Biochemist: The target is the XisI protein from Cyanophyceae: METITYQQLIKDIIENYAHKHPQDNDIETQIVCDTINNHYLLLYVGWQGEKQIYGCPIHVDIKDNKFWIQRDLTEQGIASQLLESGVSKENIVLGFRSPFNRKFTDFATP

The starting antibody Fv, numbered sequentially along each chain, is: VH: QVQLQESGPGLVKPSQTLSLTCSFSGFSLSDEGVIVGWIRQPSGKGLEWLAHILIDNVKYYNPSLKSRLTISKDTSKNQVSLKITSVTAADTAVYFCARKEIEDKKIDSWGQGTLVTVSS VL: DIQMTQSTSSLSASVGDRVTITCRASQSINGIHNWYQQKPGKAVKLLIYWADLLESGVPSRFSGSGSGTDYTLTISSLQQEDFATYFCQQSSYGTLTFGQGTKLEIK

In silico complex, binder last:
């Protein structure tokens, strides 16, 4: 079995999440994978009646060979999925936390 | 100021459906990263998570109880409801409504709880 | 399914004591571990999240530690208001499970 790249791993995680959580026809699910600058996002864009829908349940960056989890509104957790796929804790940064609060976790502080 | 208050029937007969409502203030389900859910505690026992719901109608259920649970919301009223079908004495418990902050994976606000007894 | 075990159901202590409450997960939960305080007639209160982060407004005598499967809550100098039941909780795998609770009683 071939070793999966960090880019492919996060793409697979986002695609699987989008597949398992289909949205109404009026709400578009956008998967944004910028492999040049290493930005990986899932977005919901659209309207429910007169209410605009714009949401980003997942935003992960790859910086300095580490996953930076900038936003994670999934119940399972992106960090947990990365760990289950063999990524070590030292290569995961909880970007949604302040630099101070990262010091009190098992994960990297960058 | 965040407040959550549970409302329920108090007494339910076996095999019936238990219905609970959580009314909350000081936040909205449209606030980013905040969800509302239900946790119960049988007398003298531990806490058991039941379900929670997000603004986009994404719902999460305790897998061992999923077939009996339905969670729903009324965003305009700041209410979240739970139904449990086919109740038995094992469903007798204090039922808590709680707010979870999803990024930190923490339950940062709880209601006072409401007792539901399943008895003939 | 992840089981959370608090091996001590009841613990007696005096004001001023250092108290440690333990919690073990049936598999690694990667630090995604919380502690709650429950008193009769009061809302359940979050103390510690992510194993060792102190929730805003919680006294500094409370601290958490642990990794993998083993987690602890420590109260460095027990106060009268700290007599309560303490629950651990995990959130690592898309479900939530709680320990059975440890009741801290006055000696």
């Amino acid at each position: 079995m071939e070793t999966i790249t960090y880019q492919q791993l996060i793409k697979d995680i986002i695609e699987n999440y989008a597949h398992k959580h289909p949205q109404d026809n009026d709400i578009e699910t956008q998967i944004v994978c910028d492999t040049i600058n290493n930005h990986y996002l899932l977005l919901y864009v659209g309207w429910q009646g007169e209410k605009q829908i714009y949401g980003c349940p997942i935003h992960v960056d790859i910086k300095d060979n580490k996953f930076w989890i900038q936003r994670d509104l999934t119940e399972q957790g992106i960090a947990s999925q990365l760990l289950e796929s063999g990524v070590s804790k030292e290569n995961i940064v909880l970007g949604f936390r302040s630099p101070f609060n990262r010091k009190f976790t098992d994960f990297a502080t960058p | 100021q965040v407040q959550l208050q549970e409302s329920g029937p108090g007494l339910v007969k076996p095999s019936q459906t238990l219905s609970l409502t959580c009314s909350f203030s000081g936040f909205s389900l449209s606030d980013e990263g905040v969800i509302v859910g239900w946790i119960r505690q049988p007398s003298g026992k531990g806490l058991e998570w039941l379900a929670h719901i997000l603004i986009d109608n994404v719902k999460y259920y305790n897998p061992s109880l999923k077939s009996r649970l339905t969670i729903s919301k009324d965003t305009s009223k700041n209410q979240v409801s739970l139904k449990i079908t086919s109740v038995t004495a094992a469903d007798t418990a204090v039922y808590f409504c709680a707010r979870k902050e999803i990024e930190d994976k923490k339950i940062d606000s709880w209601g006072q709880g409401t007792l539901v007894t399943v008895s003939s | 399914d992840i089981q959370m075990t608090q091996s001590t159901s009841s613990l007696s202590a005096s004001v001023g004591d250092r108290v440690t409450i333990t919690c073990r997960a049936s598999q690694s939960i990667n630090g995604i571990h919380n502690w709650y305080q429950q008193k009769p007639g009061k809302a359940v209160k979050l103390l510690i999240y992510w194993a060792d982060l102190l929730e805003s407004g919680v006294p500094s005598r409370f601290s958490g530690s642990g990794s993998g499967t083993d987690y602890t809550l420590t109260i460095s100098s027990l106060q009268q208001e700290d007599f309560a039941t303490y629950f651990c909780q995990q959130s690592s795998y898309g479900t939530l499970t709680f320990g059975q609770g440890t009741k801290l009683e006055i000696k």

Where do they meet?

Structural biologist: Heavy-chain loops cover target Arg71 through Glu75 and reach His21, Phe96 and Arg97. Light-chain loops lie against target Leu83, Glu84, Asn101 and Phe104, all in helices. The structures and binding effects we discuss are all computed predictions, not measurements.

Biochemist: What does heavy-chain p.Lys100Ile / light-chain p.Leu53Tyr do?

Structural biologist: It gives a poorer predicted binder than the start. Originally, Lys100 in CDR-H3 forms a salt bridge with target Glu75, and Leu53 in CDR-L2 rests against target Asn101 and Phe104. The variant cannot be placed reliably. Removing the positive charge may hurt, but neither mutation is isolated.

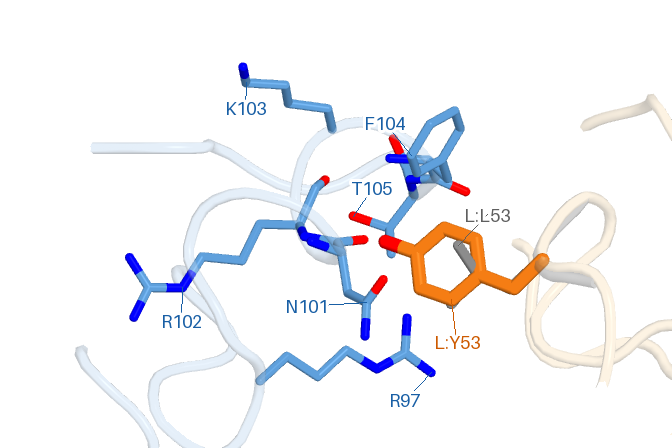
Light-chain p.Leu53Tyr is overlaid on the earlier pose, with the old side chain gray, the new one orange, and target residues including Asn101 and Phe104 blue. The close-ups each come from a single predicted structure, whose polar contacts are dashed; a bond that most other predictions lack is treated as absent in the text.

Biochemist: And heavy-chain p.Tyr60Arg / light-chain p.Gly94Leu?

Structural biologist: This is a comparable predicted binder, so the start stays. Arg60 in CDR-H2 keeps tyrosine's contact with target Glu75 and adds a salt bridge. Leu94 in CDR-L3 meets target Glu75 and Gln76, which glycine only grazes. However, heavy-chain Lys100 loses its own bridge, perhaps cancelling the gains.

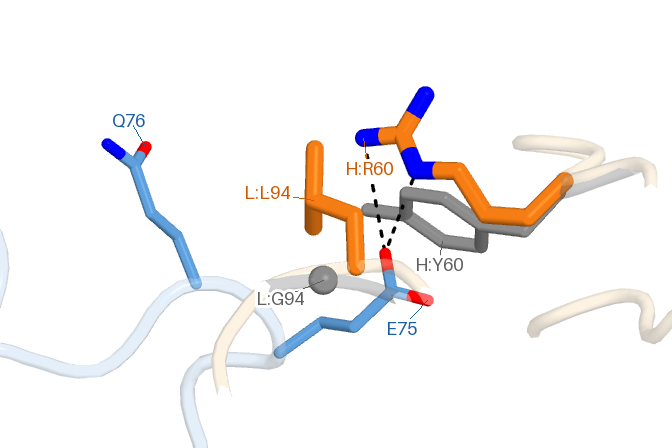
Heavy-chain p.Tyr60Arg / light-chain p.Gly94Leu appears by target Glu75 and Gln76, with the old binder overlaid on the new pose.

Biochemist: What about light-chain p.Tyr93Ser?

Structural biologist: Predicted binding hardly changes, and the mutation is not kept. The CDR-L3 tyrosine leans on target Glu84, whereas serine makes no lasting contact, suggesting that this ring contributes little.

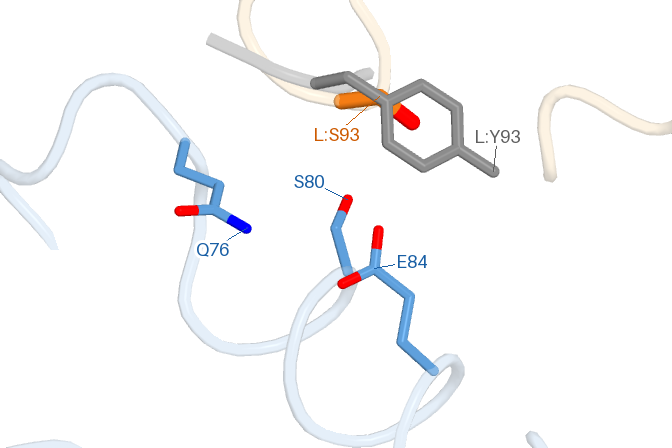
Light-chain p.Tyr93Ser is shown with target Gln76, Ser80 and Glu84.

Biochemist: How does heavy-chain p.Glu103Gln fare?

Structural biologist: It is a far better predicted binder and becomes the best design so far. Glutamate in CDR-H3 lies against target Leu73 and Phe96. Glutamine keeps the Phe96 contact and hydrogen-bonds to the backbone of target Asp72. Its amide can donate a hydrogen bond and carries no charge, which probably suits these hydrophobic surroundings.

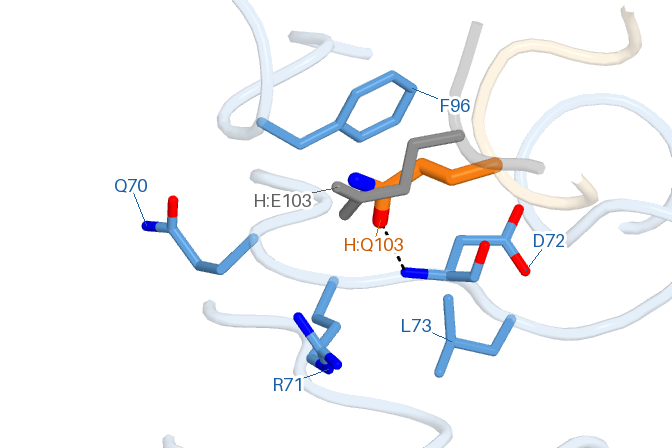
Heavy-chain p.Glu103Gln is shown with target Asp72, Leu73 and Phe96.

Biochemist: On that background, what does heavy-chain p.Asp56Gln do?

Structural biologist: It yields a similar predicted binder and is set aside. Asp56 in CDR-H2 touches and hydrogen-bonds to target His21. Glutamine instead makes a backbone hydrogen bond to target Gln23 and contacts Tyr44, apparently an even trade.

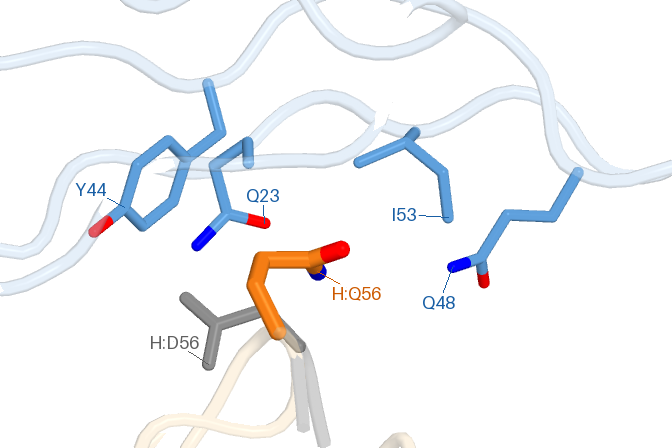
Heavy-chain p.Asp56Gln appears by target Gln23 and Tyr44, with the old binder overlaid on the new pose.

Biochemist: And heavy-chain p.Val58Gln, in the same loop?

Structural biologist: That variant is a poorer predicted binder. Glutamine retains valine's contact with target His21 and adds hydrogen bonds to it and Tyr17, while heavy-chain Asp56 stops packing against that histidine. The new bonds may not repay the cost of taking an amide out of water.

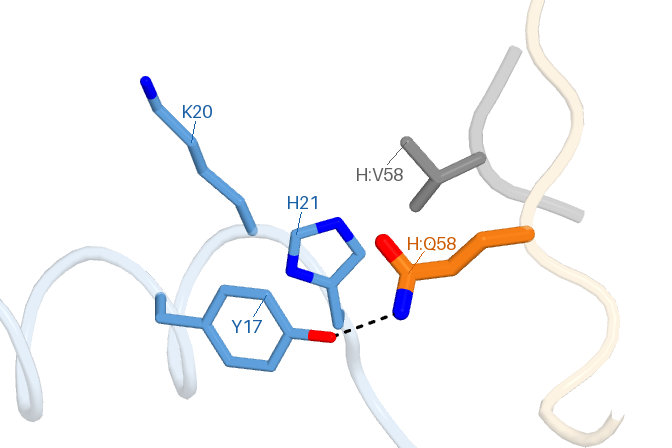
Heavy-chain p.Val58Gln is shown with target Tyr17, Lys20 and His21.

Biochemist: What happens with light-chain p.Gly94Arg?

Structural biologist: A poorer predicted binder results. Like glycine, arginine only brushes target Glu75 and Gln76, and light-chain Tyr93 loses contact with target Ser80. The long, charged side chain may disturb the loop without finding a partner.

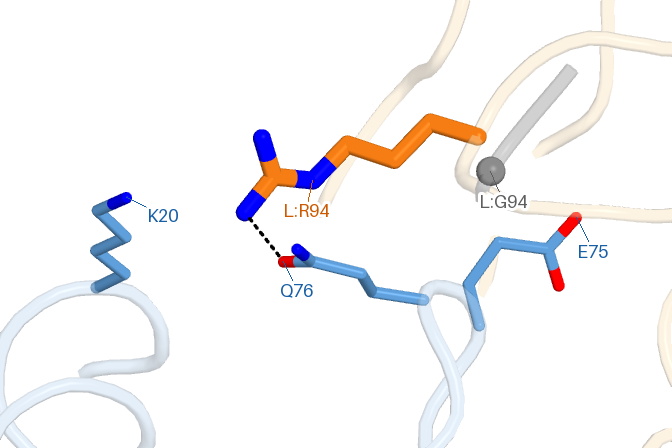
Light-chain p.Gly94Arg is shown with target Lys20, Glu75 and Gln76.

Biochemist: How about heavy-chain p.Ser30Glu / p.Gln103Ile?

Structural biologist: The pair makes a poorer predicted binder. Glu30 in CDR-H1 gains a salt bridge with target Lys51, which serine scarcely reaches. Ile103 contacts target Leu73 and Phe96 but gives up the hydrogen bond to Asp72. That loss is a plausible cause, though the two effects cannot be separated.

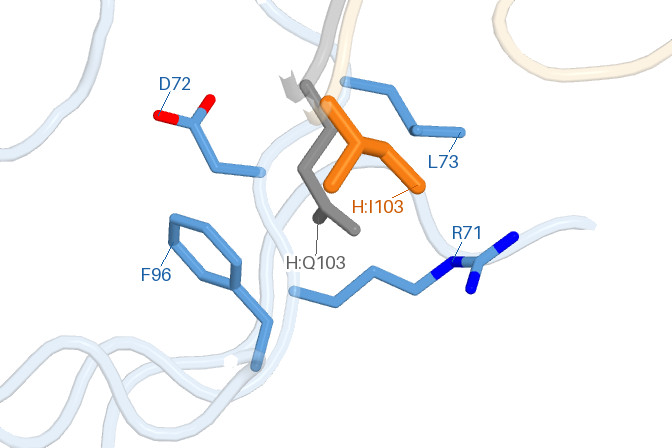
Heavy-chain p.Gln103Ile is shown with target Asp72, Leu73 and Phe96.

Biochemist: And light-chain p.Leu53Phe / p.Ser92Tyr?

Structural biologist: This is a better predicted binder, and both mutations carry forward. Leu53 at this stage touches target Arg97 and Asn101; phenylalanine also reaches Phe104 and Thr105. In CDR-L3, Ser92 has no stable contact, whereas tyrosine lies along target Ser80, Leu83 and Glu84, with a backbone hydrogen bond to Ser80 and another hydrogen bond to Glu84. Both rings cover more helix surface, so either or both could be responsible.

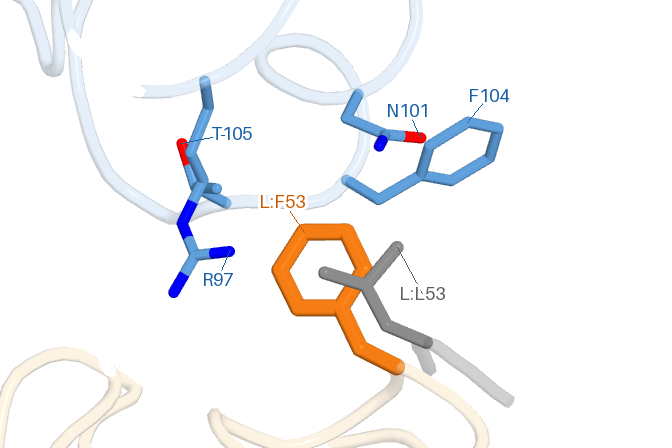
Light-chain p.Leu53Phe is shown with target Arg97, Asn101, Phe104 and Thr105.

Biochemist: What comes of heavy-chain p.Lys105Met / light-chain p.Tyr92Phe?

Structural biologist: It is a far poorer predicted binder than the best design so far. Methionine lacks the amine through which Lys105 in CDR-H3 bonds to the backbone of target Gln76, and phenylalanine lacks a hydroxyl to offer target Glu84. Those losses may matter, but there is no trustworthy model of the new contacts.

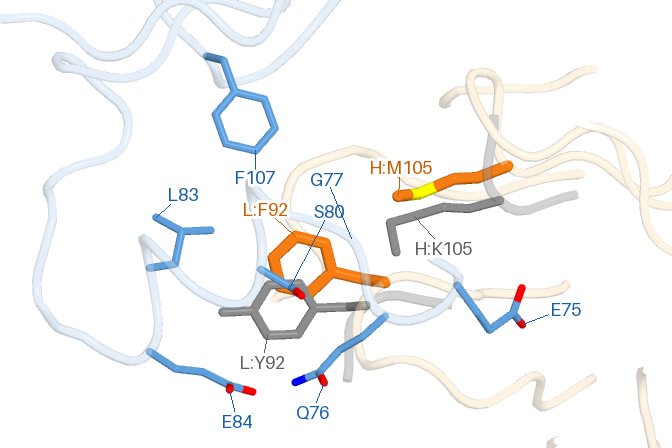
Heavy-chain p.Lys105Met / light-chain p.Tyr92Phe is shown with target Gln76, Ser80 and Glu84.

Biochemist: What about heavy-chain p.Asp56Leu?

Structural biologist: Leucine makes a much poorer predicted binder. It exchanges the hydrogen bond to target His21 for packing against Gln23, Tyr44 and Ile53. Glutamine also leaves that histidine yet is tolerated, so polarity here may matter more than that particular bond.

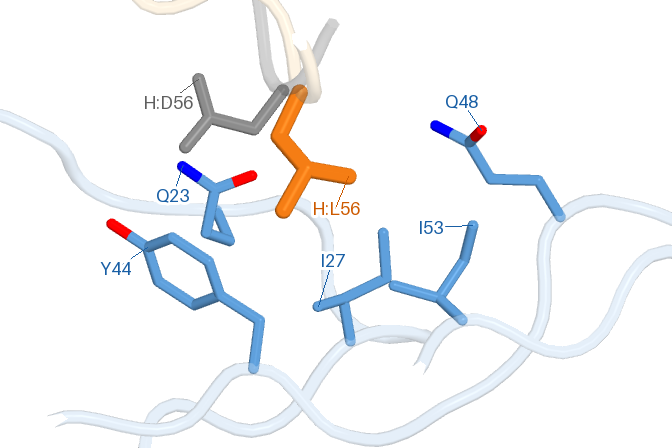
Heavy-chain p.Asp56Leu appears by target Gln23, Tyr44 and Ile53, with the old binder overlaid on the new pose.

Biochemist: And heavy-chain p.Lys105His / light-chain p.Tyr92Asn?

Structural biologist: This too is a far poorer predicted binder. Histidine merely skims target Thr74, Glu75 and Gly77, without lysine's backbone bond. Asparagine hydrogen-bonds to target Ser80 but loses tyrosine's packing and its bond to Glu84. Shorter reach at either position could explain the result.

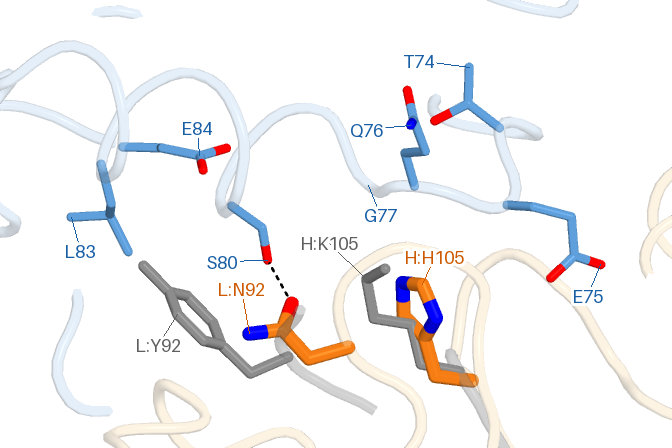
Heavy-chain p.Lys105His / light-chain p.Tyr92Asn is shown with target Glu75, Gln76, Ser80 and Glu84.

Biochemist: How does heavy-chain p.Tyr60Arg / light-chain p.Tyr49Arg do?

Structural biologist: It comes out a much poorer predicted binder. Beforehand, Tyr60 rests on target Lys20 and Glu75, while framework Tyr49 just reaches target Arg97. The variant's placement is uncertain. Arg60 is tolerated in the earlier pair, so Arg49 may be repelling target Arg97, but no variant isolates it.

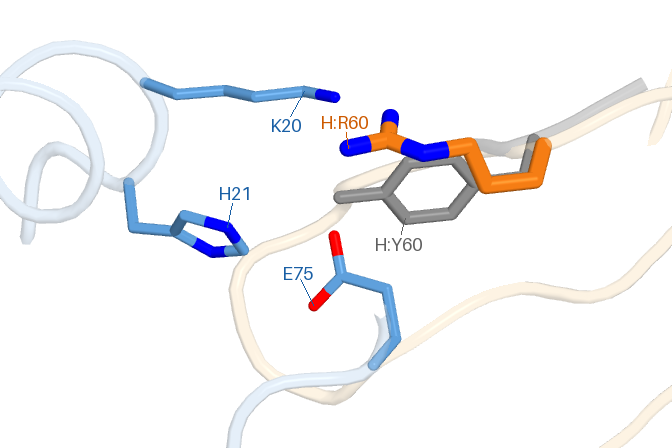
Heavy-chain p.Tyr60Arg is overlaid on the earlier pose beside target Lys20, His21 and Glu75.

Biochemist: What does heavy-chain p.Lys105Arg do?

Structural biologist: It gives a roughly equivalent predicted binder, so lysine stays. Arginine bonds to the target backbone at Thr74 and Glu75 instead of Gln76. Either long, positive hydrogen-bond donor seems to suit this loop.

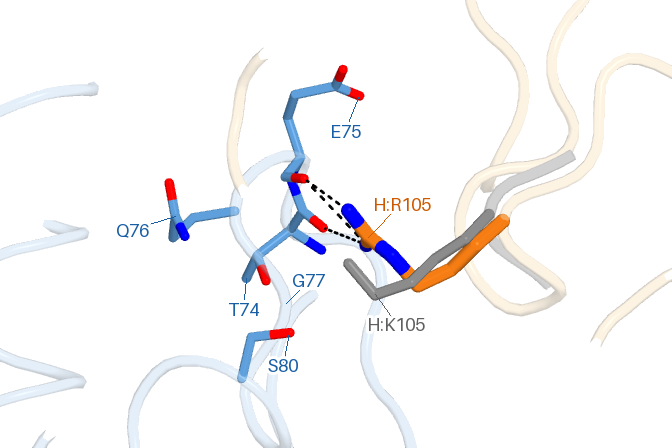
Heavy-chain p.Lys105Arg is shown with target Thr74, Glu75 and Gln76.

Biochemist: And heavy-chain p.Gln103Tyr / light-chain p.Asp52Val?

Structural biologist: Together they make a far poorer predicted binder. Tyr103 still touches target Phe96 but loses the bond to Asp72. In CDR-L2, valine gives up aspartate's contact with target Phe104. Heavy-chain Asp56 and light-chain Tyr92 also lose hydrogen bonds, so the disturbance seems to spread, from either mutation or both.

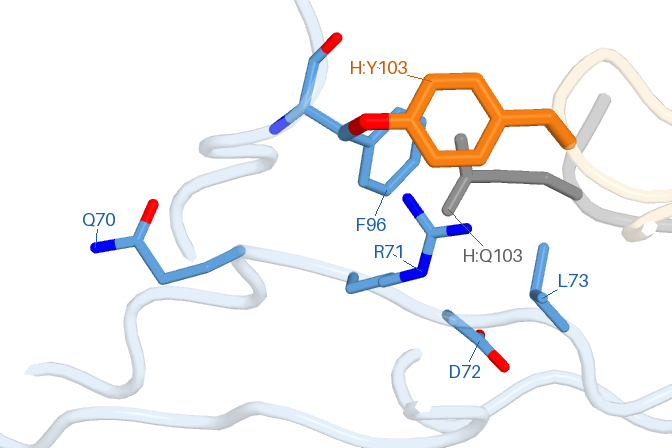
Heavy-chain p.Gln103Tyr is shown with target Asp72, Leu73 and Phe96.

Biochemist: What about heavy-chain p.Gly33Asp, in CDR-H1?

Structural biologist: The variant is a much poorer predicted binder. Glycine hardly meets target Leu73, while aspartate forms a salt bridge with target Arg71. Yet heavy-chain Asp56 loses its bond to target His21, and light-chain Asp52 leaves target Phe104. Making room for a side chain may shift the whole interface.

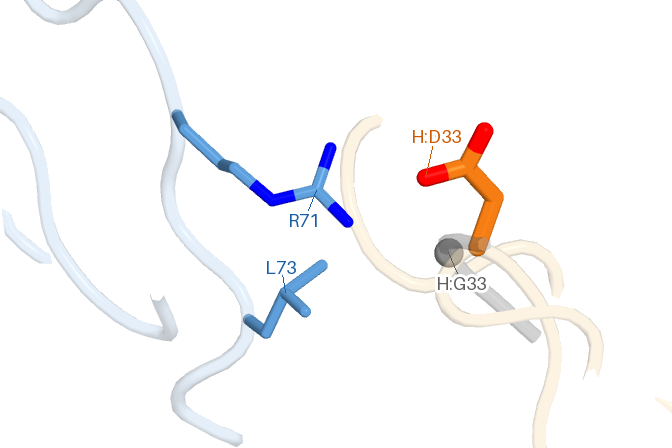
Heavy-chain p.Gly33Asp appears by target Arg71 and Leu73, with the old binder overlaid on the new pose.

Biochemist: And light-chain p.Asn30Tyr, in CDR-L1?

Structural biologist: It is a better predicted binder and is kept. Tyrosine preserves asparagine's contact with target Leu83 and extends to Lys89, while heavy-chain Lys100 gains packing against target Glu75. The broad ring probably suits the hydrocarbon surfaces of the target's leucine and lysine.

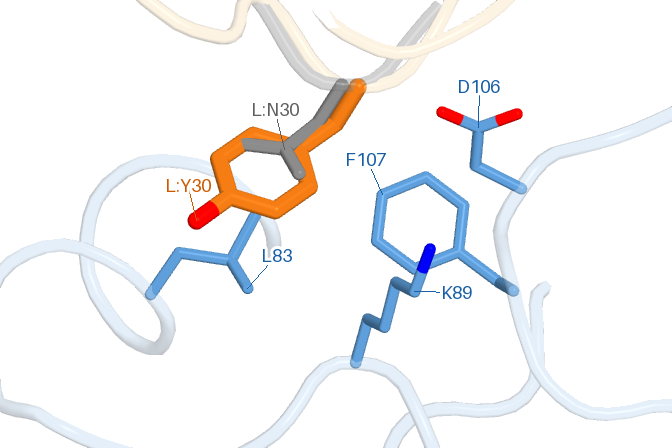
Light-chain p.Asn30Tyr is shown with target Leu83, Lys89, Asp106 and Phe107.

Biochemist: Which design is best overall?

Structural biologist: The one combining heavy-chain p.Glu103Gln with light-chain p.Asn30Tyr / p.Leu53Phe / p.Ser92Tyr. It is a far better predicted binder than the start, with a confidently modelled interface. Its sequence is: VH: QVQLQESGPGLVKPSQTLSLTCSFSGFSLSDEGVIVGWIRQPSGKGLEWLAHILIDNVKYYNPSLKSRLTISKDTSKNQVSLKITSVTAADTAVYFCARKEIQDKKIDSWGQGTLVTVSS VL: DIQMTQSTSSLSASVGDRVTITCRASQSIYGIHNWYQQKPGKAVKLLIYWADFLESGVPSRFSGSGSGTDYTLTISSLQQEDFATYFCQQSYYGTLTFGQGTKLEIK

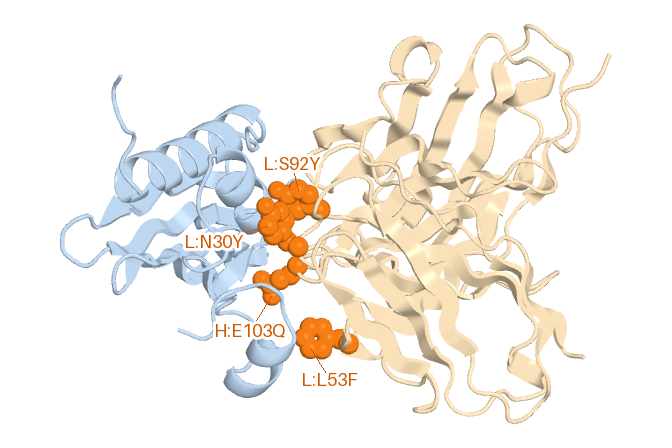
The whole final complex shows the target in pale blue and the binder in pale orange, with side chains that differ from the start as orange spheres.

Biochemist: So what does this target want from a binder?

Structural biologist: The predictions favor a neutral amide at heavy-chain 103, bonding to the backbone of target Asp72 beside Phe96. They also favor aromatic rings at light-chain 30 and 92, around target Leu83, and at light-chain 53, by target Phe104, although 53 and 92 are supported only as a pair.

The modelled interface retains salt bridges from heavy-chain Glu32, Lys100 and Asp104 to target Arg71, Glu75 and Arg97, respectively. Heavy-chain 56 seems to need a polar side chain, and heavy-chain 105 accepts lysine or arginine, though it shows no clear contact in the final model.

The predictions argue against aspartate at heavy-chain 33, leucine at heavy-chain 56, glutamine at heavy-chain 58 and arginine at light-chain 94. An added salt bridge or hydrogen bond is not enough by itself: the favored mutations add contacts while leaving the surrounding ones largely intact.